Mutating a nanobody against a large polyvalent protein-associated domain

The surface covered by the binder is built around a helix, with neighbouring strands and the start of the chain along its edges, and it mixes hydrophobic side chains with acidic ones. It belongs to a large polyvalent protein-associated domain-containing protein from Eubacteriales, and the sequence used may represent a single domain.

The target sequence is: MEGMFLPVLSHFQNENIWIASDGKLRYQVSPVTVEKEDGTKEELLIGETWEGPWSREFSEIEAVEEFPMTDDGIEELRAWLILESMDINARPDKSLEENMARREAAIQARKDAENKEEEGN

The starting binder, a nanobody of 124 residues, is: QVQLVESGGGSVQAGGSLRLSCAASGSTFIIIAMAWFRQAPGKGREGVAVISDYSFYADAVKGRFTISQDNAKNTLYLQMNSLKPEDTAMYYCAAYVDLLDEDGNIIKENVDYWGQGTQVTVSS

Residues are numbered sequentially along each chain, without an antibody numbering scheme. All structures here are computed, and every statement about binding is a prediction drawn from a modelled interface, with nothing measured. Each trial is compared with the parent sequence, meaning the best design up to that point.

The first trial makes the mutations Ser52Asn + Asp98Leu. Ser52, in CDR2, only grazes the target's Ala79, and Asp98, in CDR3, has no steady contact. The variant is predicted to bind more tightly and becomes the parent sequence. Asn52 lightly touches the target's Ala79 and Ile82, while Leu98 brushes its Glu2. Removing a negative charge near an acidic surface may help, but the new contacts are faint and neither mutation can be credited alone.

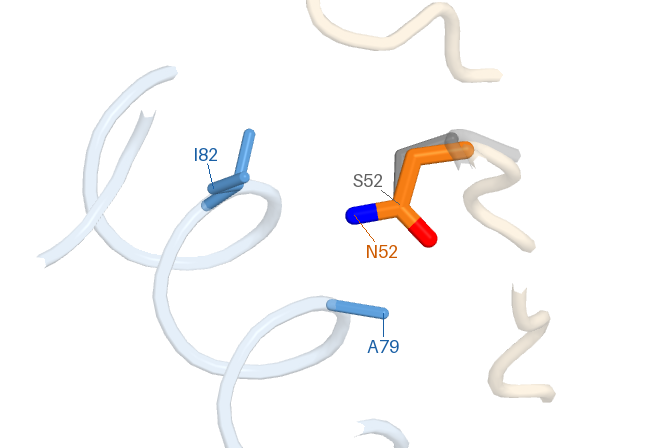
Ser52Asn beside the target's Ala79 and Ile82, with the old side chain gray, the new one orange and target residues blue. These views use one predicted model apiece and draw its polar contacts as dashes; the description keeps to bonds found in a majority of the models.

Asn52Trp + Phe56Leu alters CDR2. Asn52 sits lightly against the helix, whereas Phe56 packs against the target's Glu65, Phe67, Trp80 and Leu83. Predicted binding is greatly reduced, and the pair is discarded. The model finds no reliable placement for the binder, so new contacts cannot be described. A bulky tryptophan could crowd the helix and leucine could underfill the space left by the ring, but this trial cannot separate the two.

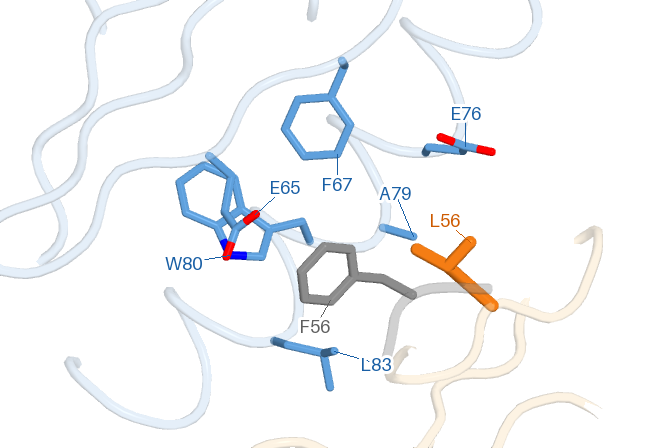
Phe56Leu, shown with the target's Glu65, Phe67, Trp80 and Leu83.

Asp112Pro replaces a CDR3 residue that rests against the target's Met86. Predicted binding is essentially unchanged, and the parent sequence stays. Pro112 makes no lasting contact, which suggests that the aspartate contributes little. Met86 is also met by the binder's Ala35, Phe37 and Trp114, which may make this contact dispensable.

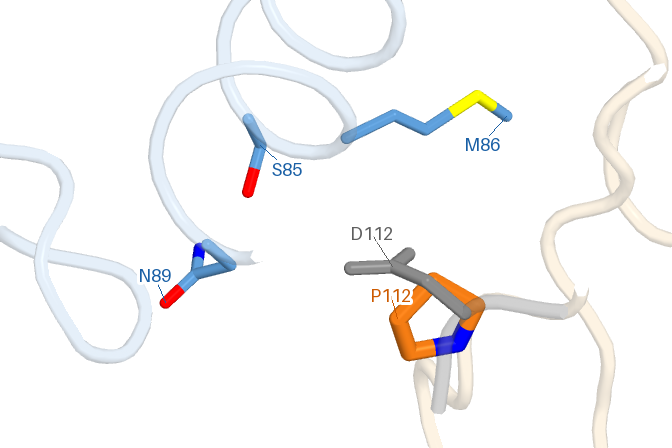
Asp112Pro near the target's Ser85, Met86 and Asn89.

Ala33Val changes a CDR1 residue that packs against the target's Ile82. This mutation is predicted to destabilize the complex severely and is dropped. Val33 still meets Ile82, but elsewhere the binder's Phe56 gains contact with the target's Ala79, and the binder's Asp112 loses Met86. These distant changes suggest that the branched side chain lacks room and shifts the way the nanobody sits on the helix.

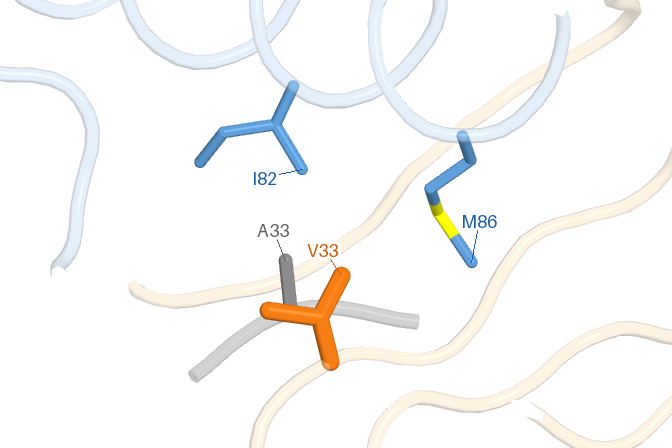
Ala33Val with the target's Ile82 and Met86.

In Val50Leu + Phe56Gly, the binder's Val50 starts out against the target's Ala79 and Leu83, and Phe56 against the patch around Phe67 and Trp80. The variant is predicted to bind far more weakly and is not kept. No dependable model of the complex emerges. Glycine removes the aromatic side chain entirely and leucine adds bulk against the helix, so either or both could be responsible.

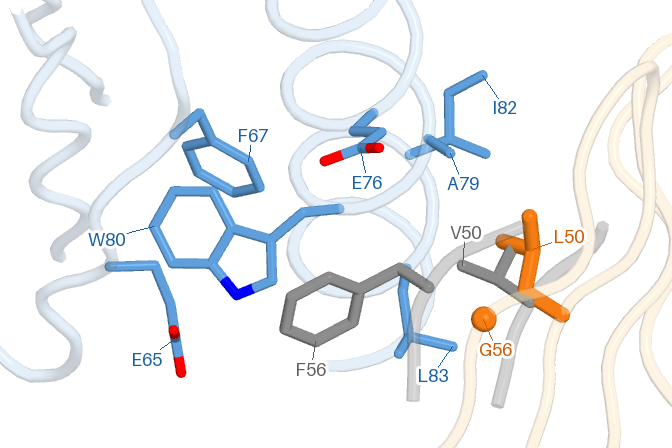
Val50Leu + Phe56Gly among the target's Phe67, Ala79, Trp80 and Leu83.

Tyr96Leu acts on a CDR3 residue that hydrogen bonds to the target's Asp22 and packs against its Ile82 and Met86. Predicted binding stays about level, so tyrosine remains. Leu96 retains only the contact with Ile82. The tyrosine's hydrogen bond apparently brings little net benefit, perhaps because it barely repays the cost of displacing water from the carboxylate.

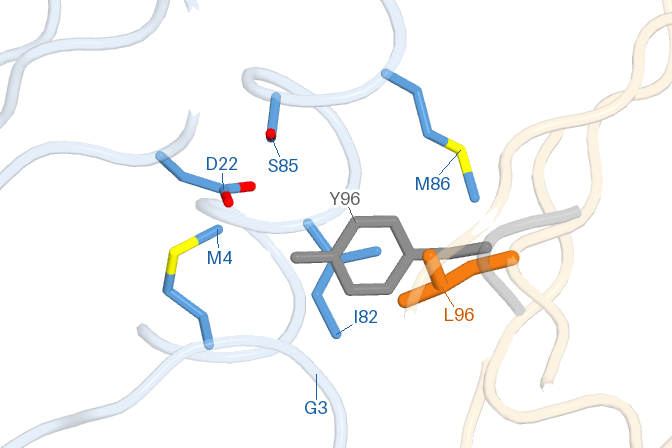
Tyr96Leu with the target's Asp22, Ile82 and Met86.

Phe56Leu is then made alone, replacing the ring that lies against the target's Glu65, Phe67, Trp80 and Leu83. The variant is predicted to bind much worse and is set aside. Leu56 still reaches Trp80, but otherwise touches Glu76 and Ala79, having lost Glu65, Phe67 and Leu83. A flat aromatic ring probably spans the gap between helix and strand in a way that leucine cannot. This mutation could by itself account for the predicted loss with Asn52Trp + Phe56Leu, leaving the effect of Trp52 unknown.

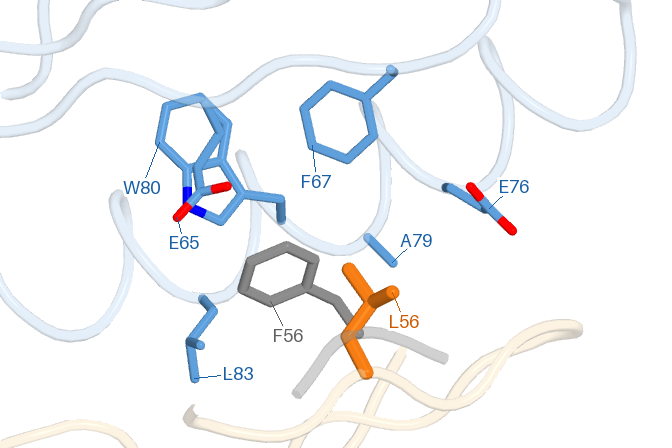
Phe56Leu with the target's Glu65, Phe67, Glu76, Ala79, Trp80 and Leu83.

Ala33Ile + Asn52Phe mutates binder residues that both face the target's Ile82, with Ala33 packed against it and Asn52 just touching it and Ala79. Predicted binding is sharply reduced, and the parent sequence is retained. Ile33 packs against Ile82, but Phe52 only skims it. Meanwhile, the binder's Tyr96 loses its hydrogen bond to Asp22 and its packing on Ile82, and Asp112 again leaves Met86. Crowding at position 33 would agree with the valine result, although Phe52 may share the responsibility.

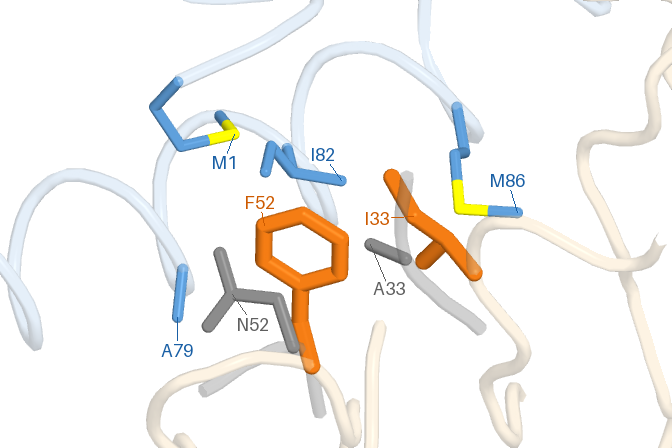
Ala33Ile + Asn52Phe around the target's Ala79, Ile82 and Met86.

Tyr96Arg returns to the binder's tyrosine that contacts the target's Asp22, Ile82 and Met86. The mutation is predicted to stabilize the complex and joins Asn52 and Leu98 in the parent sequence. Arg96 forms a salt bridge with the target's Asp22 and hydrogen bonds to its Ser85 and the backbone of its Gly3. The binder's Asn110 also comes to rest against Gly3. Since tyrosine and leucine fare alike here, the gain probably comes from arginine's positive charge and its ability to donate hydrogen bonds in several directions.

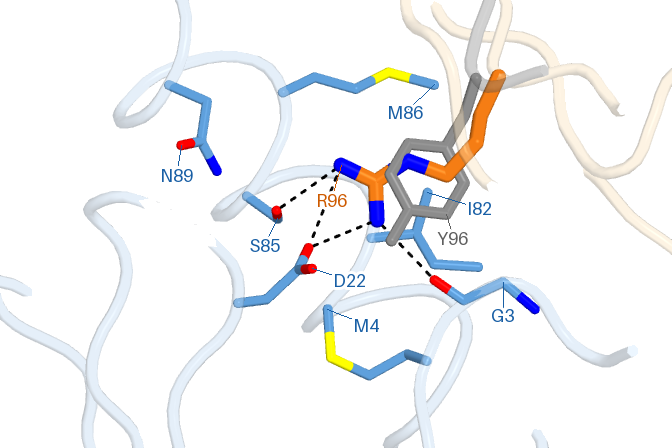
Tyr96Arg with the target's Gly3, Asp22, Ile82, Ser85 and Met86.

Glu109Arg + Asn110Asp changes neighbouring CDR3 residues. Glu109 has no regular partner on the target, while Asn110 lies against Gly3. There is no appreciable change in predicted binding, and neither mutation is carried forward. Arg109 forms a salt bridge with the target's Glu2, but Asp110 places a negative charge near that same glutamate. Attraction and repulsion may cancel, or both may count for little at this edge of the site.

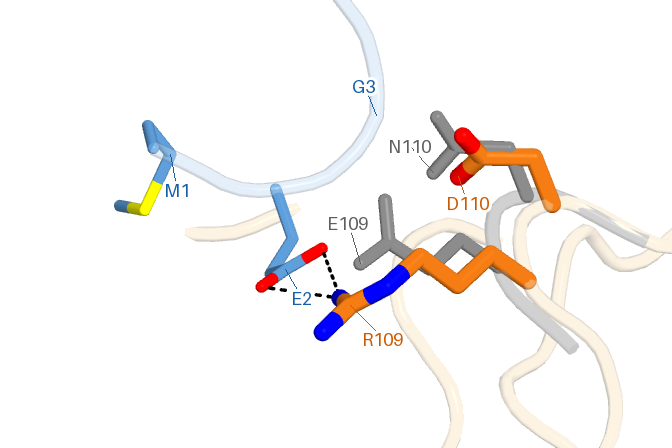
Glu109Arg + Asn110Asp near the target's Met1, Glu2 and Gly3.

Ile106Val shortens a CDR3 side chain that has no steady contact with the target. The variant is predicted to bind about as well as the parent sequence, which is kept. Val106 is similarly out of contact, so the missing methyl group presumably costs the interface nothing.

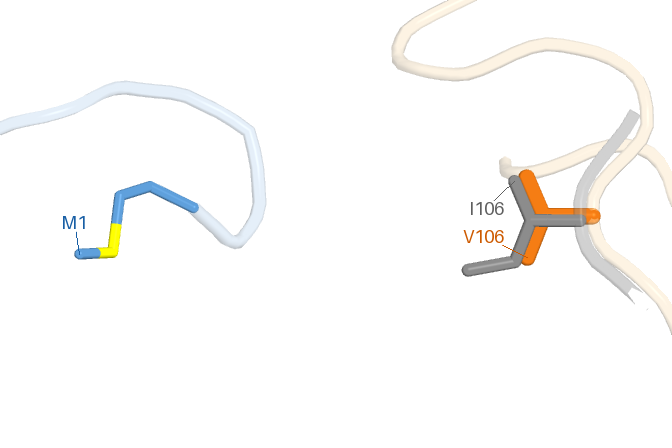
Ile106Val, shown with the target's Met1.

Leu98Phe enlarges a binder residue that, in the current parent sequence, no longer touches the target consistently. Predicted binding is much the same, and leucine stays. Phe98 brushes the target's Met1 and Glu2, but such glancing contact with the end of a chain probably buries too little surface to matter.

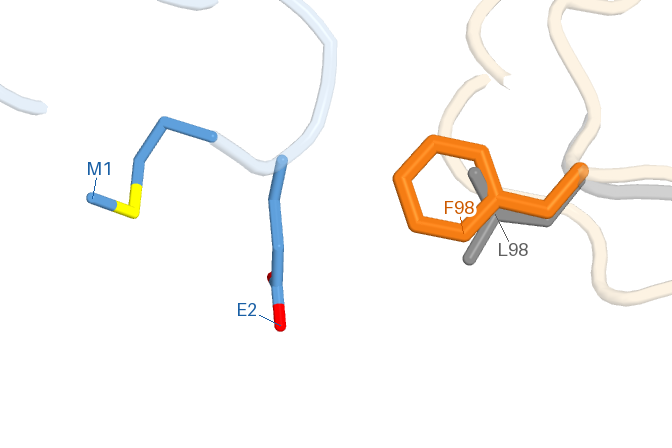
Leu98Phe beside the target's Met1 and Glu2.

Ile106Leu moves the branch point of the binder's Ile106, which stands clear of the target. Again predicted binding is effectively unchanged, and the mutation is not adopted. Leu106 finds no stable partner either, consistent with a position outside the interface.

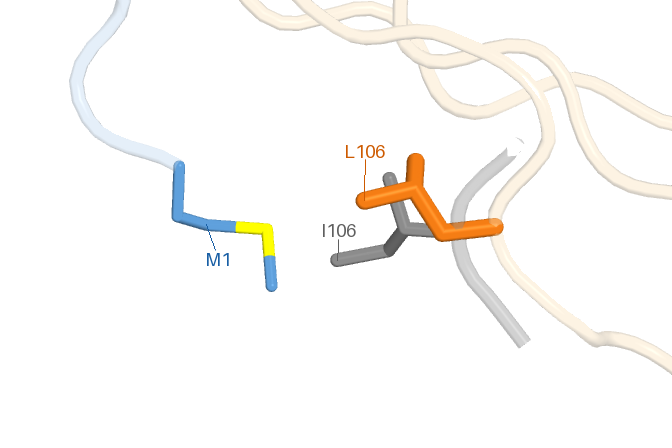
Ile106Leu, shown with the target's Met1.

Ile32Arg + Glu109His combines mutations in CDR1 and CDR3. Ile32 packs against the target's Glu2 and Gly3, whereas Glu109 makes no persistent contact. The pair is predicted to bind far worse and is discarded. The binder can no longer be positioned with confidence, so contacts offer no explanation. A long, charged side chain may fit poorly next to the closely packed Ala33, but neither mutation is tested alone.

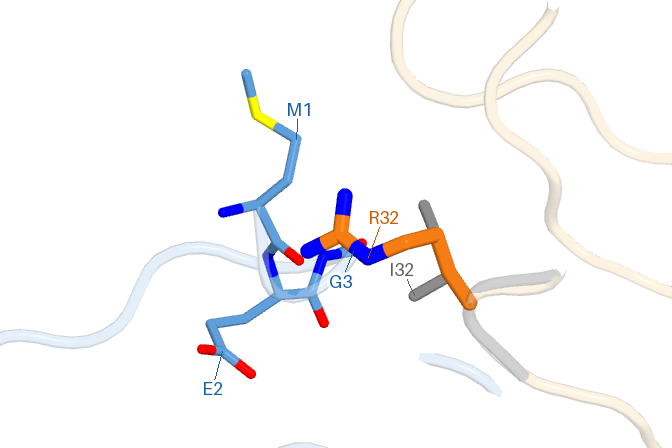
Ile32Arg, with the variant laid onto the parent sequence's pose, near the target's Met1, Glu2 and Gly3.

Ile32Leu exchanges the same binder residue, which rests on the target's Glu2 and Gly3, for its isomer. Predicted binding holds roughly steady, and isoleucine is retained. Leu32 keeps only a light touch on Gly3, suggesting that close packing against the start of the target chain is not essential.

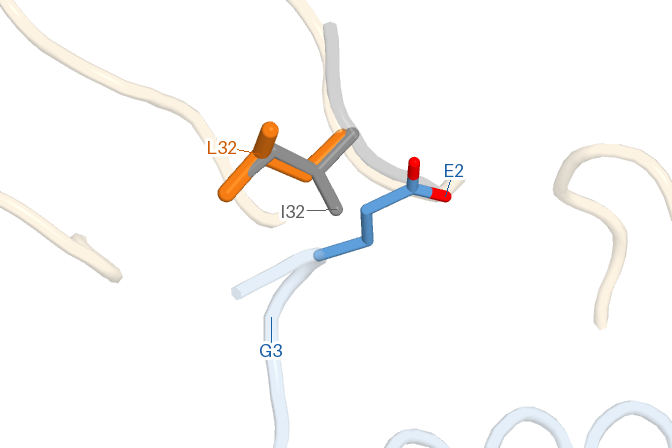
Ile32Leu next to the target's Glu2 and Gly3.

Phe56Tyr adds a hydroxyl group to the binder's ring that contacts the target's Glu65, Phe67, Trp80 and Leu83. The variant is predicted to bind about equally well, so the parent sequence stands. Tyr56 preserves all this packing and adds a hydrogen bond to Glu65. Set beside the leucine result, this points to the ring as the important feature, while the added bond may merely replace one made with water.

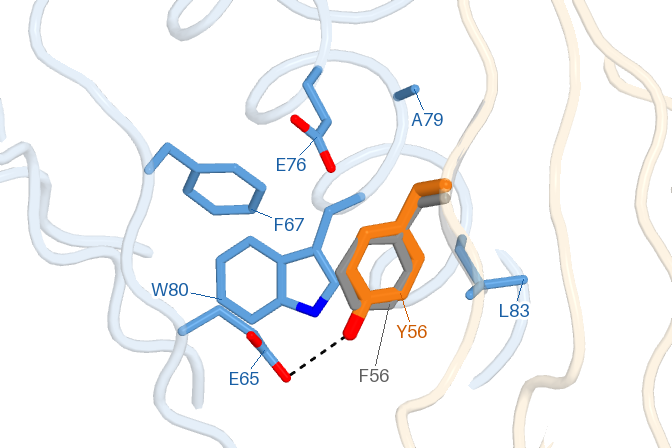
Phe56Tyr with the target's Glu65, Phe67, Trp80 and Leu83.

The best design overall carries Ser52Asn + Tyr96Arg + Asp98Leu. It is predicted to bind far more tightly than the starting nanobody, and its interface is modelled with confidence.

Its sequence is: QVQLVESGGGSVQAGGSLRLSCAASGSTFIIIAMAWFRQAPGKGREGVAVINDYSFYADAVKGRFTISQDNAKNTLYLQMNSLKPEDTAMYYCAARVLLLDEDGNIIKENVDYWGQGTQVTVSS

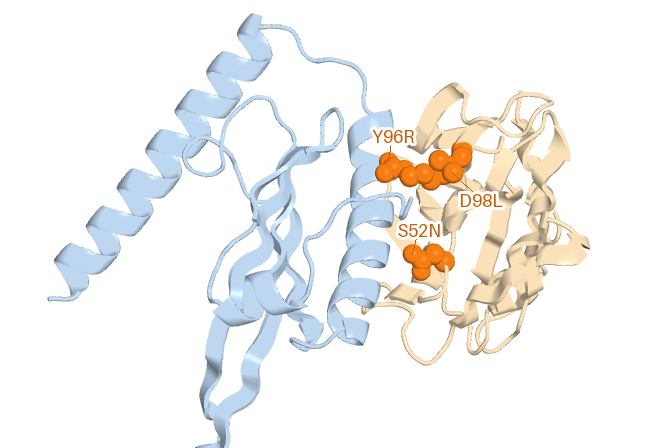
The whole final complex, with the target pale blue, the binder pale orange and the side chains that differ from the start as orange spheres.

For this target, the predictions favor a close hydrophobic fit along the helix, with polar partners at its margins. The clearest preferences in the binder are an aromatic ring at position 56, either phenylalanine or tyrosine, against the target's Phe67, Trp80 and Leu83; a small alanine at position 33 against Ile82; and arginine at position 96 to engage Asp22, Ser85 and Gly3. Asn52 and Leu98 are supported only as a pair.

The binder's Ala35, Phe37, Val50 and Trp114 complete the hydrophobic cover over the target's Ala79, Leu83, Met86 and Ala90, while its Arg45 pairs with Asp87 and its Tyr54 hydrogen bonds to Asp72. These roles rest on modelled contacts, as none of these residues is mutated alone. Binder positions 98, 106 and 112 tolerate the single substitutions tried, and position 32 accepts leucine. The predictions argue against enlarging position 33, removing the ring at position 56 or introducing Arg32 together with His109, and they give little reward for an extra contact at the rim of the site.